The target is a bacterial polymer-forming cytoskeletal protein.

Target sequence: MSRIDSSSPRTAMITDQVEIKGTLAFDGSLEFNGIFEGEIISQGTLTIGSEAVIKAEIQAAKVIIRGKVQGNIIATESVEVCDKAELFGDVQTAKFIVAEAAVFRGRSDPIDGKSAAPEFAPVFRRLTPAPKSR

Starting binder, a nanobody numbered sequentially along its chain: QVQLVESGGGLVQAGGSLRLSCAASGSISEFRIAGWYRQAPGKQRELVAAINSYGIPNYADSVKGRFTISRDNAKNTVYLQMNSLKPGDTAVYYCNLWGRSGGRSHSYWGQGTQVTVSS

Predicted starting complex, target first:
């Protein structure tokens, strides 16, 4: 790819040959395709590519996940977990989209300012004791 | 259990300043990303400023150069210094803090503090 369409928003790209530990802060849009551990902060859009492996606390406006994420996300506009993507962690956002073939394990809450979330695992809940009938 | 206590809101004339504080109480073993969000009536809650565990801040475009976020990890407290306030800054301001309790990361929200900027 030798030229970016000038009518589109600019997107920075970090390739799959990169591994970073620490803090990533950016404006605008970033596509991350490498390995990352730490914290990510932006007022813009983070796209996590299909080859990316992320262990991070993430704050952004939009987060698009095509790869693997372990960590928690606050996204003021949206989080999308695309097909075959994996997200393990809690999400707070205005709009949460999980594709049919995605894996999501965690809590999903709207951004509404409620107090601390419960401390229990989100995957299984206890049911009432087995009924004596049937 | 963690509770967040916000303070510093109020009524101020345009061009004025306020300093918001958010103190976390209770058992929190790590003080991670924290931030201030705001919500005006009928509007979606928006991020105003965030600060990570290393002290690196991030700001909404509408407040850059006017607002400063900071944190005191020893007191589990986050501050927002708001200068050159405008009527458009009128909103309920909410503190958000990520922390660990019982081996899991949790997000905590305050109850909000009203900021009103009169013209």
């Amino acid at each position: 790819m030798s030229r970016i369409d000038s009518s589109s928003p600019r997107t920075a790209m970090i390739t799959d040959q990169v591994e970073i530990k620490g803090t990533l802060a950016f404006d605008g849009s970033l596509e991350f395709n490498g390995i990352f551990e730490g914290e990510i902060i932006s007022q813009g859009t983070l796209t996590i590519g299909s080859e990316a492996v992320i262990k991070a606390e993430i704050q952004a406006a939009k987060v698009i996940i095509r790869g693997k994420v372990q960590g928690n996300i606050i996204a003021t506009e949206s989080v999308e977990v695309c097909d075959k993507a994996e997200l393990f962690g809690d999400v707070q956002t205005a709009k949460f989209i999980v594709a049919e073939a995605a894996v999501f394990r965690g809590r999903s809450d709207p951004i509404d300012g409620k107090s601390a979330a419960p401390e229990f695992a989100p995957v299984f809940r206890r049911l009432t004791p087995a009924p004596k009938s049937r | 259990q963690v509770q967040l206590v916000e303070s510093g809101g109020g009524l101020v004339q345009a061009g004025g300043s306020l300093r918001l504080s958010c103190a976390a109480s209770g058992s929190i073993s790590e003080f991670r990303i924290a931030g201030w969000y705001r919500q005006a009536p009928g509007k979606q809650r928006e991020l105003v400023a965030a600060i990570n565990s290393y002290g690196i801040p991030n700001y909404a475009d509408s407040v850059k150069g006017r607002f400063t976020i900071s944190r005191d990890n020893a007191k589990n407290t986050v501050y927002l210094q708001m200068n050159s306030l405008k009527p458009g800054d009128t909103a309920v301001y909410y503190c958000n803090l990520w922390g660990r309790s019982g081996g899991r990361s949790h997000s905590y929200w305050g109850q909000g503090t009203q900021v009103t900027v009169s013209s």

Every structure and every effect on binding described here is computed, not measured.

## Mutant 1: N52S

N52S shortens a polar side chain in the binder's CDR2. The starting design cannot be placed reliably on the target, so N52 has no assignable contacts. The substitution is predicted to improve binding greatly, and this mutant becomes the parent, the best design so far and the basis for the next mutant.

S52 rests against target T23 and hydrogen-bonds to it. A short side chain with a hydroxyl probably fits this strand more closely than the larger amide can.

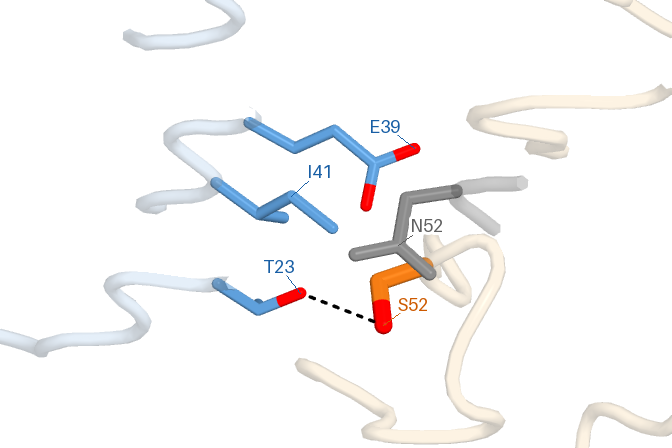
N52S beside target T23, E39 and I41, with the old side chain in gray, the new one in orange and target residues in blue. Only one of the repeated predictions is pictured each time, with dashes for its possible hydrogen bonds; the text follows the consensus of the predictions, so the two can differ.

## Mutant 2: W98Y

W98Y replaces a CDR3 tryptophan that lies against target E57, N72 and I74. The calculation disfavors it, and W98 stays.

Y98 keeps those neighbors and adds a hydrogen bond to the backbone of target I58. However, target E57 loses its salt bridge with binder R32 and its hydrogen bond with binder S105. Satisfying the new hydroxyl may shift the loops at the expense of existing bonds.

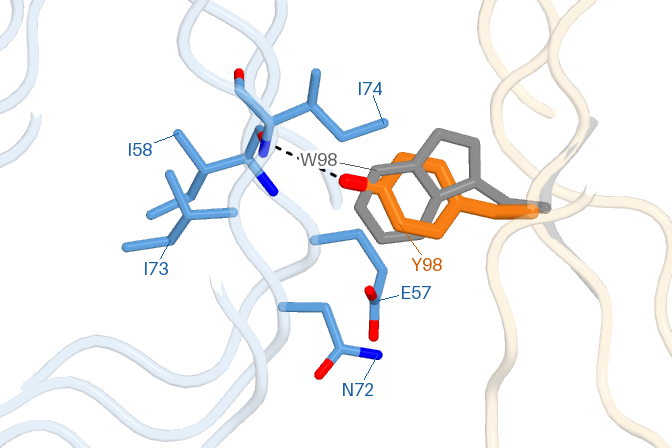
W98Y with target E57, I58, N72, I73 and I74, the parent superimposed on the mutant's pose.

## Mutant 3: S52A+N58R

Both substitutions fall in CDR2, where S52 bonds to target T23, while N58 hydrogen-bonds to target D27 and Q43 and leans on I41 and S42. The pair is predicted to be harmful and is dropped.

A52 only grazes target T23, E39 and I41. R58 contacts target A25, F26 and I41 and forms a salt bridge with D27, while binder R104 pairs with target D90. Losing the serine hydroxyl plausibly outweighs these gains, though neither substitution is tested alone.

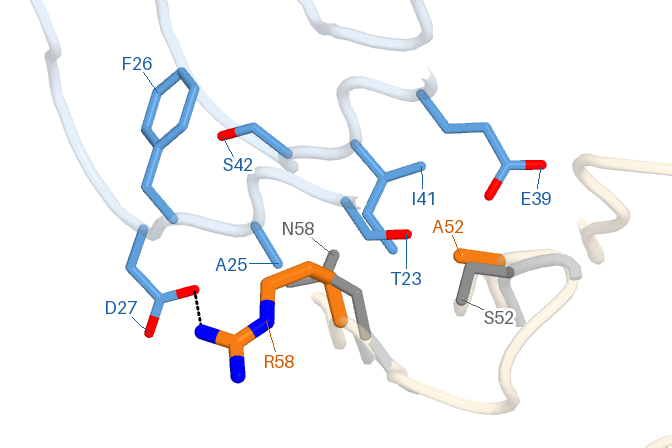
S52A+N58R among target T23, A25, F26, D27, E39, I41 and S42.

## Mutant 4: N58K

N58K puts a positive charge in place of the CDR2 amide that bonds to target D27 and Q43. It is predicted to be harmless but no real help, so the parent is unchanged.

Like arginine, K58 reaches target A25, F26 and I41 and pairs with D27. Packing is lost between binder A50 and target I41, and between binder W109 and target I74. The salt bridge seems merely to offset what is given up, which also hints that S52A causes the setback in mutant 3.

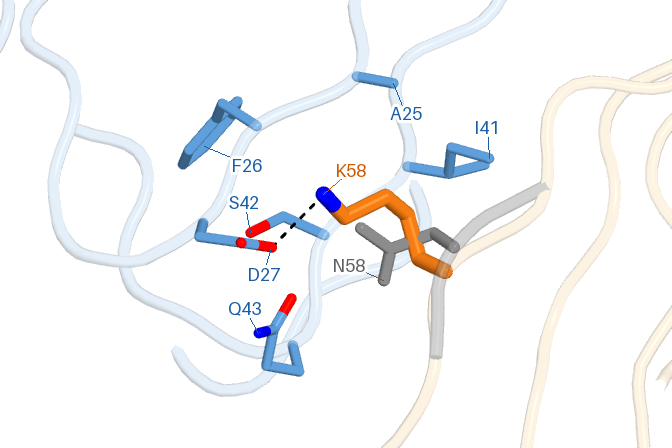
N58K near target A25, F26, D27, I41, S42 and Q43.

## Mutant 5: N96S

N96S shortens a residue at the base of CDR3 that lightly brushes target Q59 and I74. It is predicted to impair binding, and N96 is retained.

S96 keeps only a faint contact with target Q59, while binder S107 gains a hydrogen bond to target Q92. These small changes do not clearly explain the result.

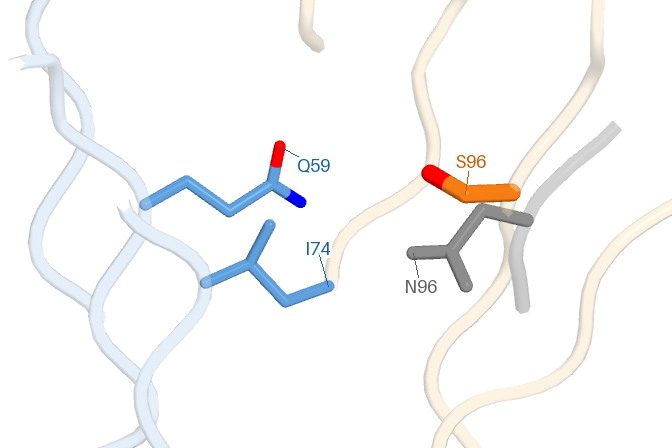
N96S next to target Q59 and I74.

## Mutant 6: N58V+W98F

N58V removes the CDR2 amide bonded to target D27 and Q43, and W98F shrinks the CDR3 ring lying on target E57, N72 and I74. Together they are predicted to improve binding, and both join N52S in the parent.

V58 sits against target I41 and S42, and F98 keeps the tryptophan's partners. Binder D61 gains a hydrogen bond to target Q43 and is no longer close to the like charge of D27. Binder Y37 loses its bond to target Q59, and binder A50 its packing on target I41. Valine may suit the nonpolar I41, and phenylalanine offers a ring without tyrosine's hydroxyl, but the credit cannot be divided.

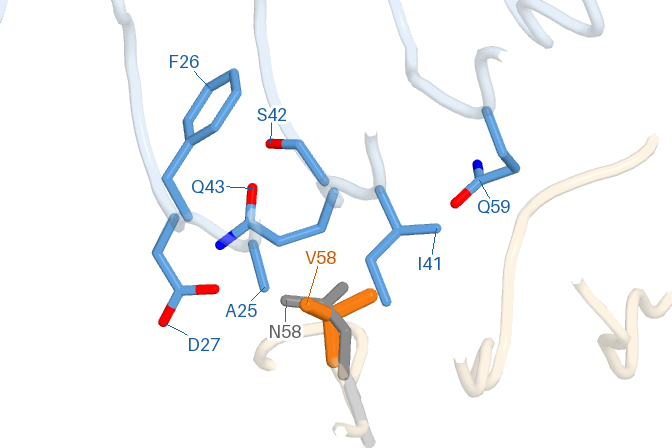
N58V with target A25, F26, D27, I41, S42, Q43 and Q59.

## Mutant 7: S105A+H106G

This pair trims CDR3, where S105 makes a backbone hydrogen bond with target N72 and H106 just reaches the same residue. Predicted binding is essentially unchanged, and the parent keeps S105 and H106.

Neither A105 nor G106 holds a lasting contact with the target, suggesting that this stretch contributes little in the present parent.

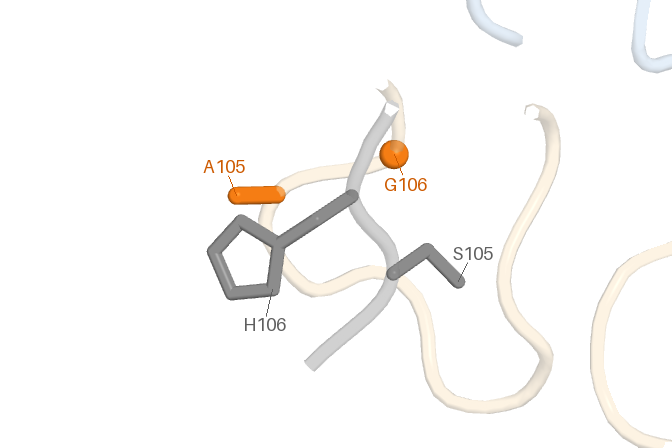
S105A+H106G, with the parent superimposed on the mutant's pose and no target residue near enough to draw.

## Mutant 8: Y54E+R104E

Glutamate replaces both Y54 in CDR2, which skims target T23 and E39, and R104 in CDR3, which has no stable target contact. The calculation favors the pair, making this mutant the parent.

E54 hydrogen-bonds to target T23, while E104 remains without a steady partner. Binder H106 now bonds to target N72 and packs against N72 and D90. A carboxylate is a good acceptor for a threonine hydroxyl, which may explain the gain, but the charge reversal at 104 could also act indirectly through CDR3.

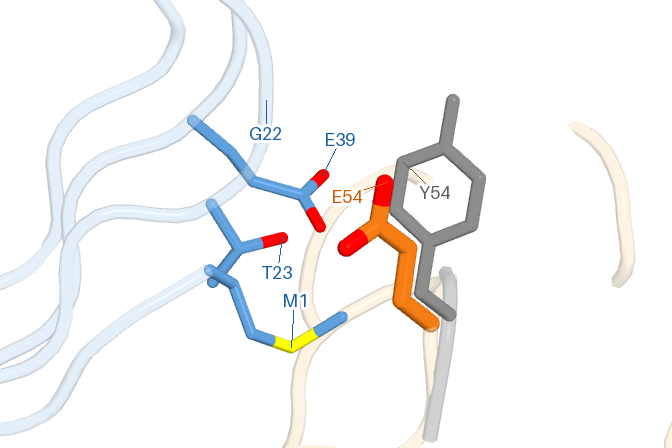
Y54E beside target M1, G22, T23 and E39.

## Mutant 9: S53R+G99R

Arginine replaces S53 in CDR2, which hydrogen-bonds to target E39 through backbone and side chain, and G99 in CDR3, which scarcely meets target E57. The combination is predicted to be harmful and is not kept.

Despite the acidic neighbors, neither arginine forms a salt bridge. R53 has no settled contact, and R99 makes a backbone hydrogen bond with target N72, which loses its bond to binder H106. Binder E54 also ends up near the like charge of target E39. Giving up the serine's hold on E39 is a likely part of the cost.

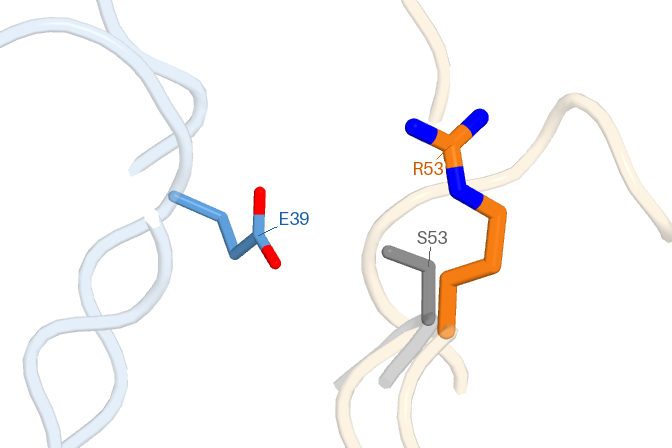
S53R and target E39.

## Mutant 10: I33V+A50T

I33V trims a CDR1 side chain spanning target E39, I41, E57 and Q59, and A50T enlarges a CDR2 residue in marginal contact with target I41 and Q59. This mutant is strongly disfavored by the calculation, so the parent stands.

V33 reaches only target E39 and I41, and T50 gains nothing over alanine. Binder S52 loses its hold on target T23, and binder L47 comes off target Q59. Less bulk at 33 and more at 50 may unseat this part of the binder, beyond what new contacts by its Y37 and F98 can repay.

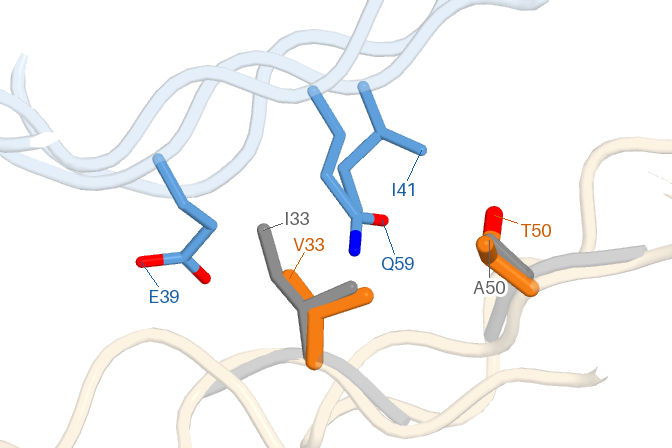
I33V+A50T with target E39, I41 and Q59, the parent overlaid on the mutant's pose.

## Mutant 11: S53I+N96P

S53I removes the CDR2 hydroxyl bonded to target E39, and N96P alters a CDR3 residue that now grazes target I74 and Q92. The pair is predicted to impair binding and is discarded.

I53 hardly reaches target E39, and P96 has no persistent contact. Binder F98 loses its packing on target N72 and I73, and binder H106 its bond to N72. Isoleucine's side chain cannot hydrogen-bond, and proline may distort the base of CDR3, so either could be responsible.

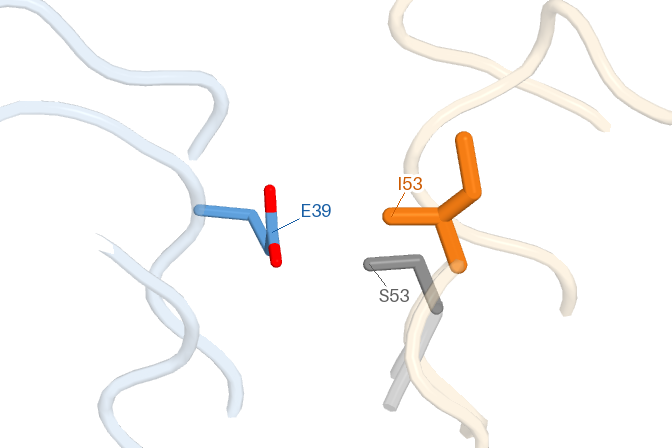
S53I and target E39.

## Mutant 12: S52R+S107R

Arginine replaces S52 in CDR2, which bonds to target T23 and nestles against T23 and E39, and S107 in CDR3, which bonds to target Q92. The substitutions are predicted to be very harmful, and both serines stay.

The binder can no longer be placed with confidence, so no new contacts can be read. Crowding at 52 would agree with the preference for serine over asparagine there, although R107 may contribute.

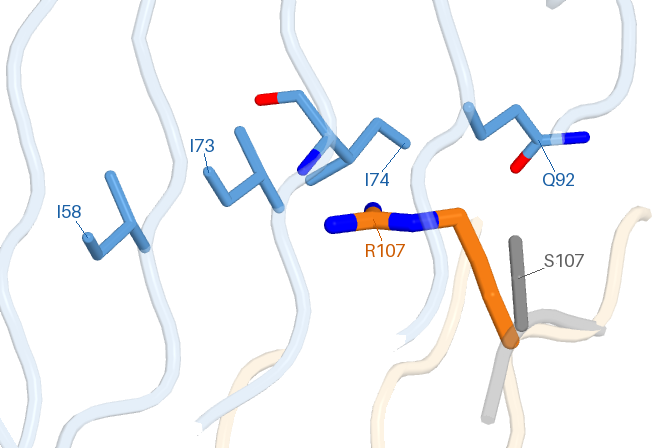
S107R near target I58, I73, I74 and Q92, the mutant overlaid on the parent's pose.

## Mutant 13: G99P

G99P stiffens CDR3 at a glycine that makes only glancing contact with target E57. The calculation disfavors it, and G99 remains.

P99 has no steady partner. Binder H106 lets go of target N72, and binder S52 no longer packs against target E39, although binder I33, Y37 and F98 gain packing. The H106 bond also disappears in the mutant carrying G99R, so glycine may permit a loop shape that other residues resist.

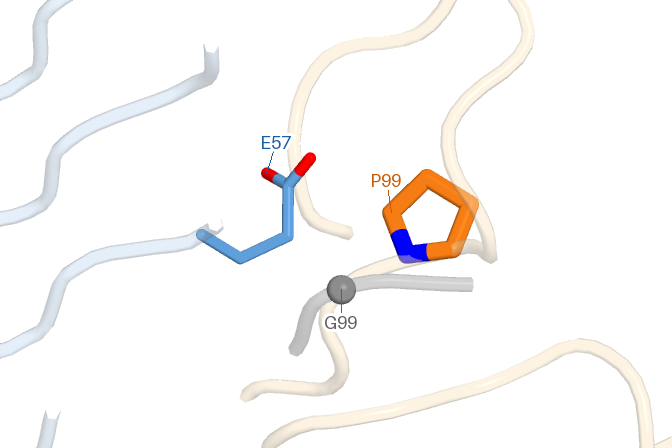
G99P beside target E57.

## Mutant 14: A50I+E54F

Large nonpolar residues enter CDR2 at A50, which brushes target I41 and Q59, and at E54, which hydrogen-bonds to target T23. They are predicted to impair binding severely, and neither is carried forward.

I50 now presses on target I41 and Q59, while F54 merely skims target G22 and T23. Binder R32, Y37 and N96 gain polar contacts, but binder L47, S52 and V58 lose packing on target Q59, E39 and A25, respectively. Bulk at 50 may displace its neighbors, and the missing bond from 54 may add to the cost.

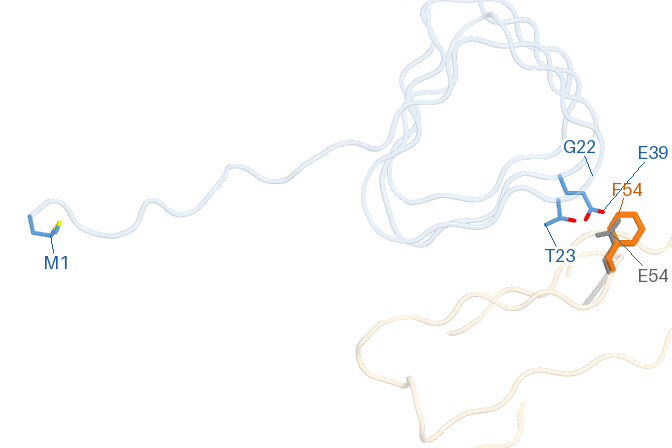
E54F with target M1, G22, T23 and E39.

## Mutant 15: E54G+F98V

E54G removes the CDR2 side chain bonded to target T23, and F98V removes the CDR3 ring covering target N72, I73 and I74. This mutant is predicted to be harmful, leaving the parent in place.

G54 makes no lasting contact, and V98 lies against target E57 instead. Binder S52 also loses its bond to target T23, while target E57 gains polar contacts with binder R32 and S105. Valine is probably too small to cover the ring's patch, but that loss cannot be separated from the one at T23.

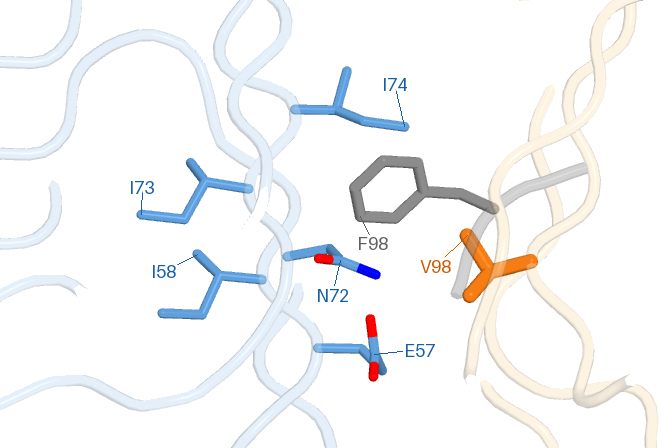
F98V among target E57, I58, N72, I73 and I74.

## What the predictions favor

The best design is mutant 8, which carries N52S+Y54E+N58V+W98F+R104E. It is predicted to bind far better than the starting nanobody, and its interface is modelled with confidence.

Final sequence: QVQLVESGGGLVQAGGSLRLSCAASGSISEFRIAGWYRQAPGKQRELVAAISSEGIPVYADSVKGRFTISRDNAKNTVYLQMNSLKPGDTAVYYCNLFGRSGGESHSYWGQGTQVTVSS

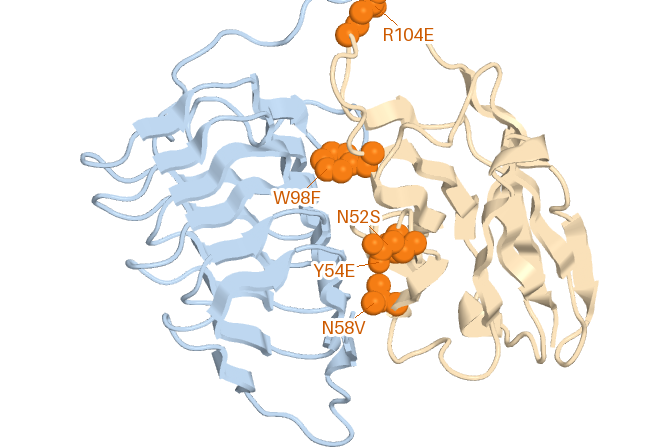
The whole final complex, with the target in pale blue, the binder in pale orange and side chains that differ from the start as orange spheres.

The predictions favor short hydrogen-bonding side chains in CDR2 facing target T23 and E39. Serine at binder position 52 has the clearest support, since it brings a large gain alone. Serine at 53 and glutamate at 54 extend this network, though their evidence comes from paired substitutions.

Nonpolar packing on the target's strands appears to carry much of the rest: binder I33 and V58 around target I41, and an aromatic ring without a hydroxyl at binder position 98, over target N72, I73 and I74. Binder H106 and S107 add bonds to target N72 and Q92, respectively. The framework takes part too, with W109 on target I74 and I111, D61 bonded to target Q43, and K64 paired with target D27.

The calculation disfavors N96S, W98Y and G99P individually. It also disfavors pairs that enlarge binder A50, shorten I33, or replace S52, S53 or E54. A new salt bridge or hydrogen bond is not enough on this target: the favored binder keeps positions 50 and 99 small, its packing intact and its CDR2 hydroxyls against target T23 and E39.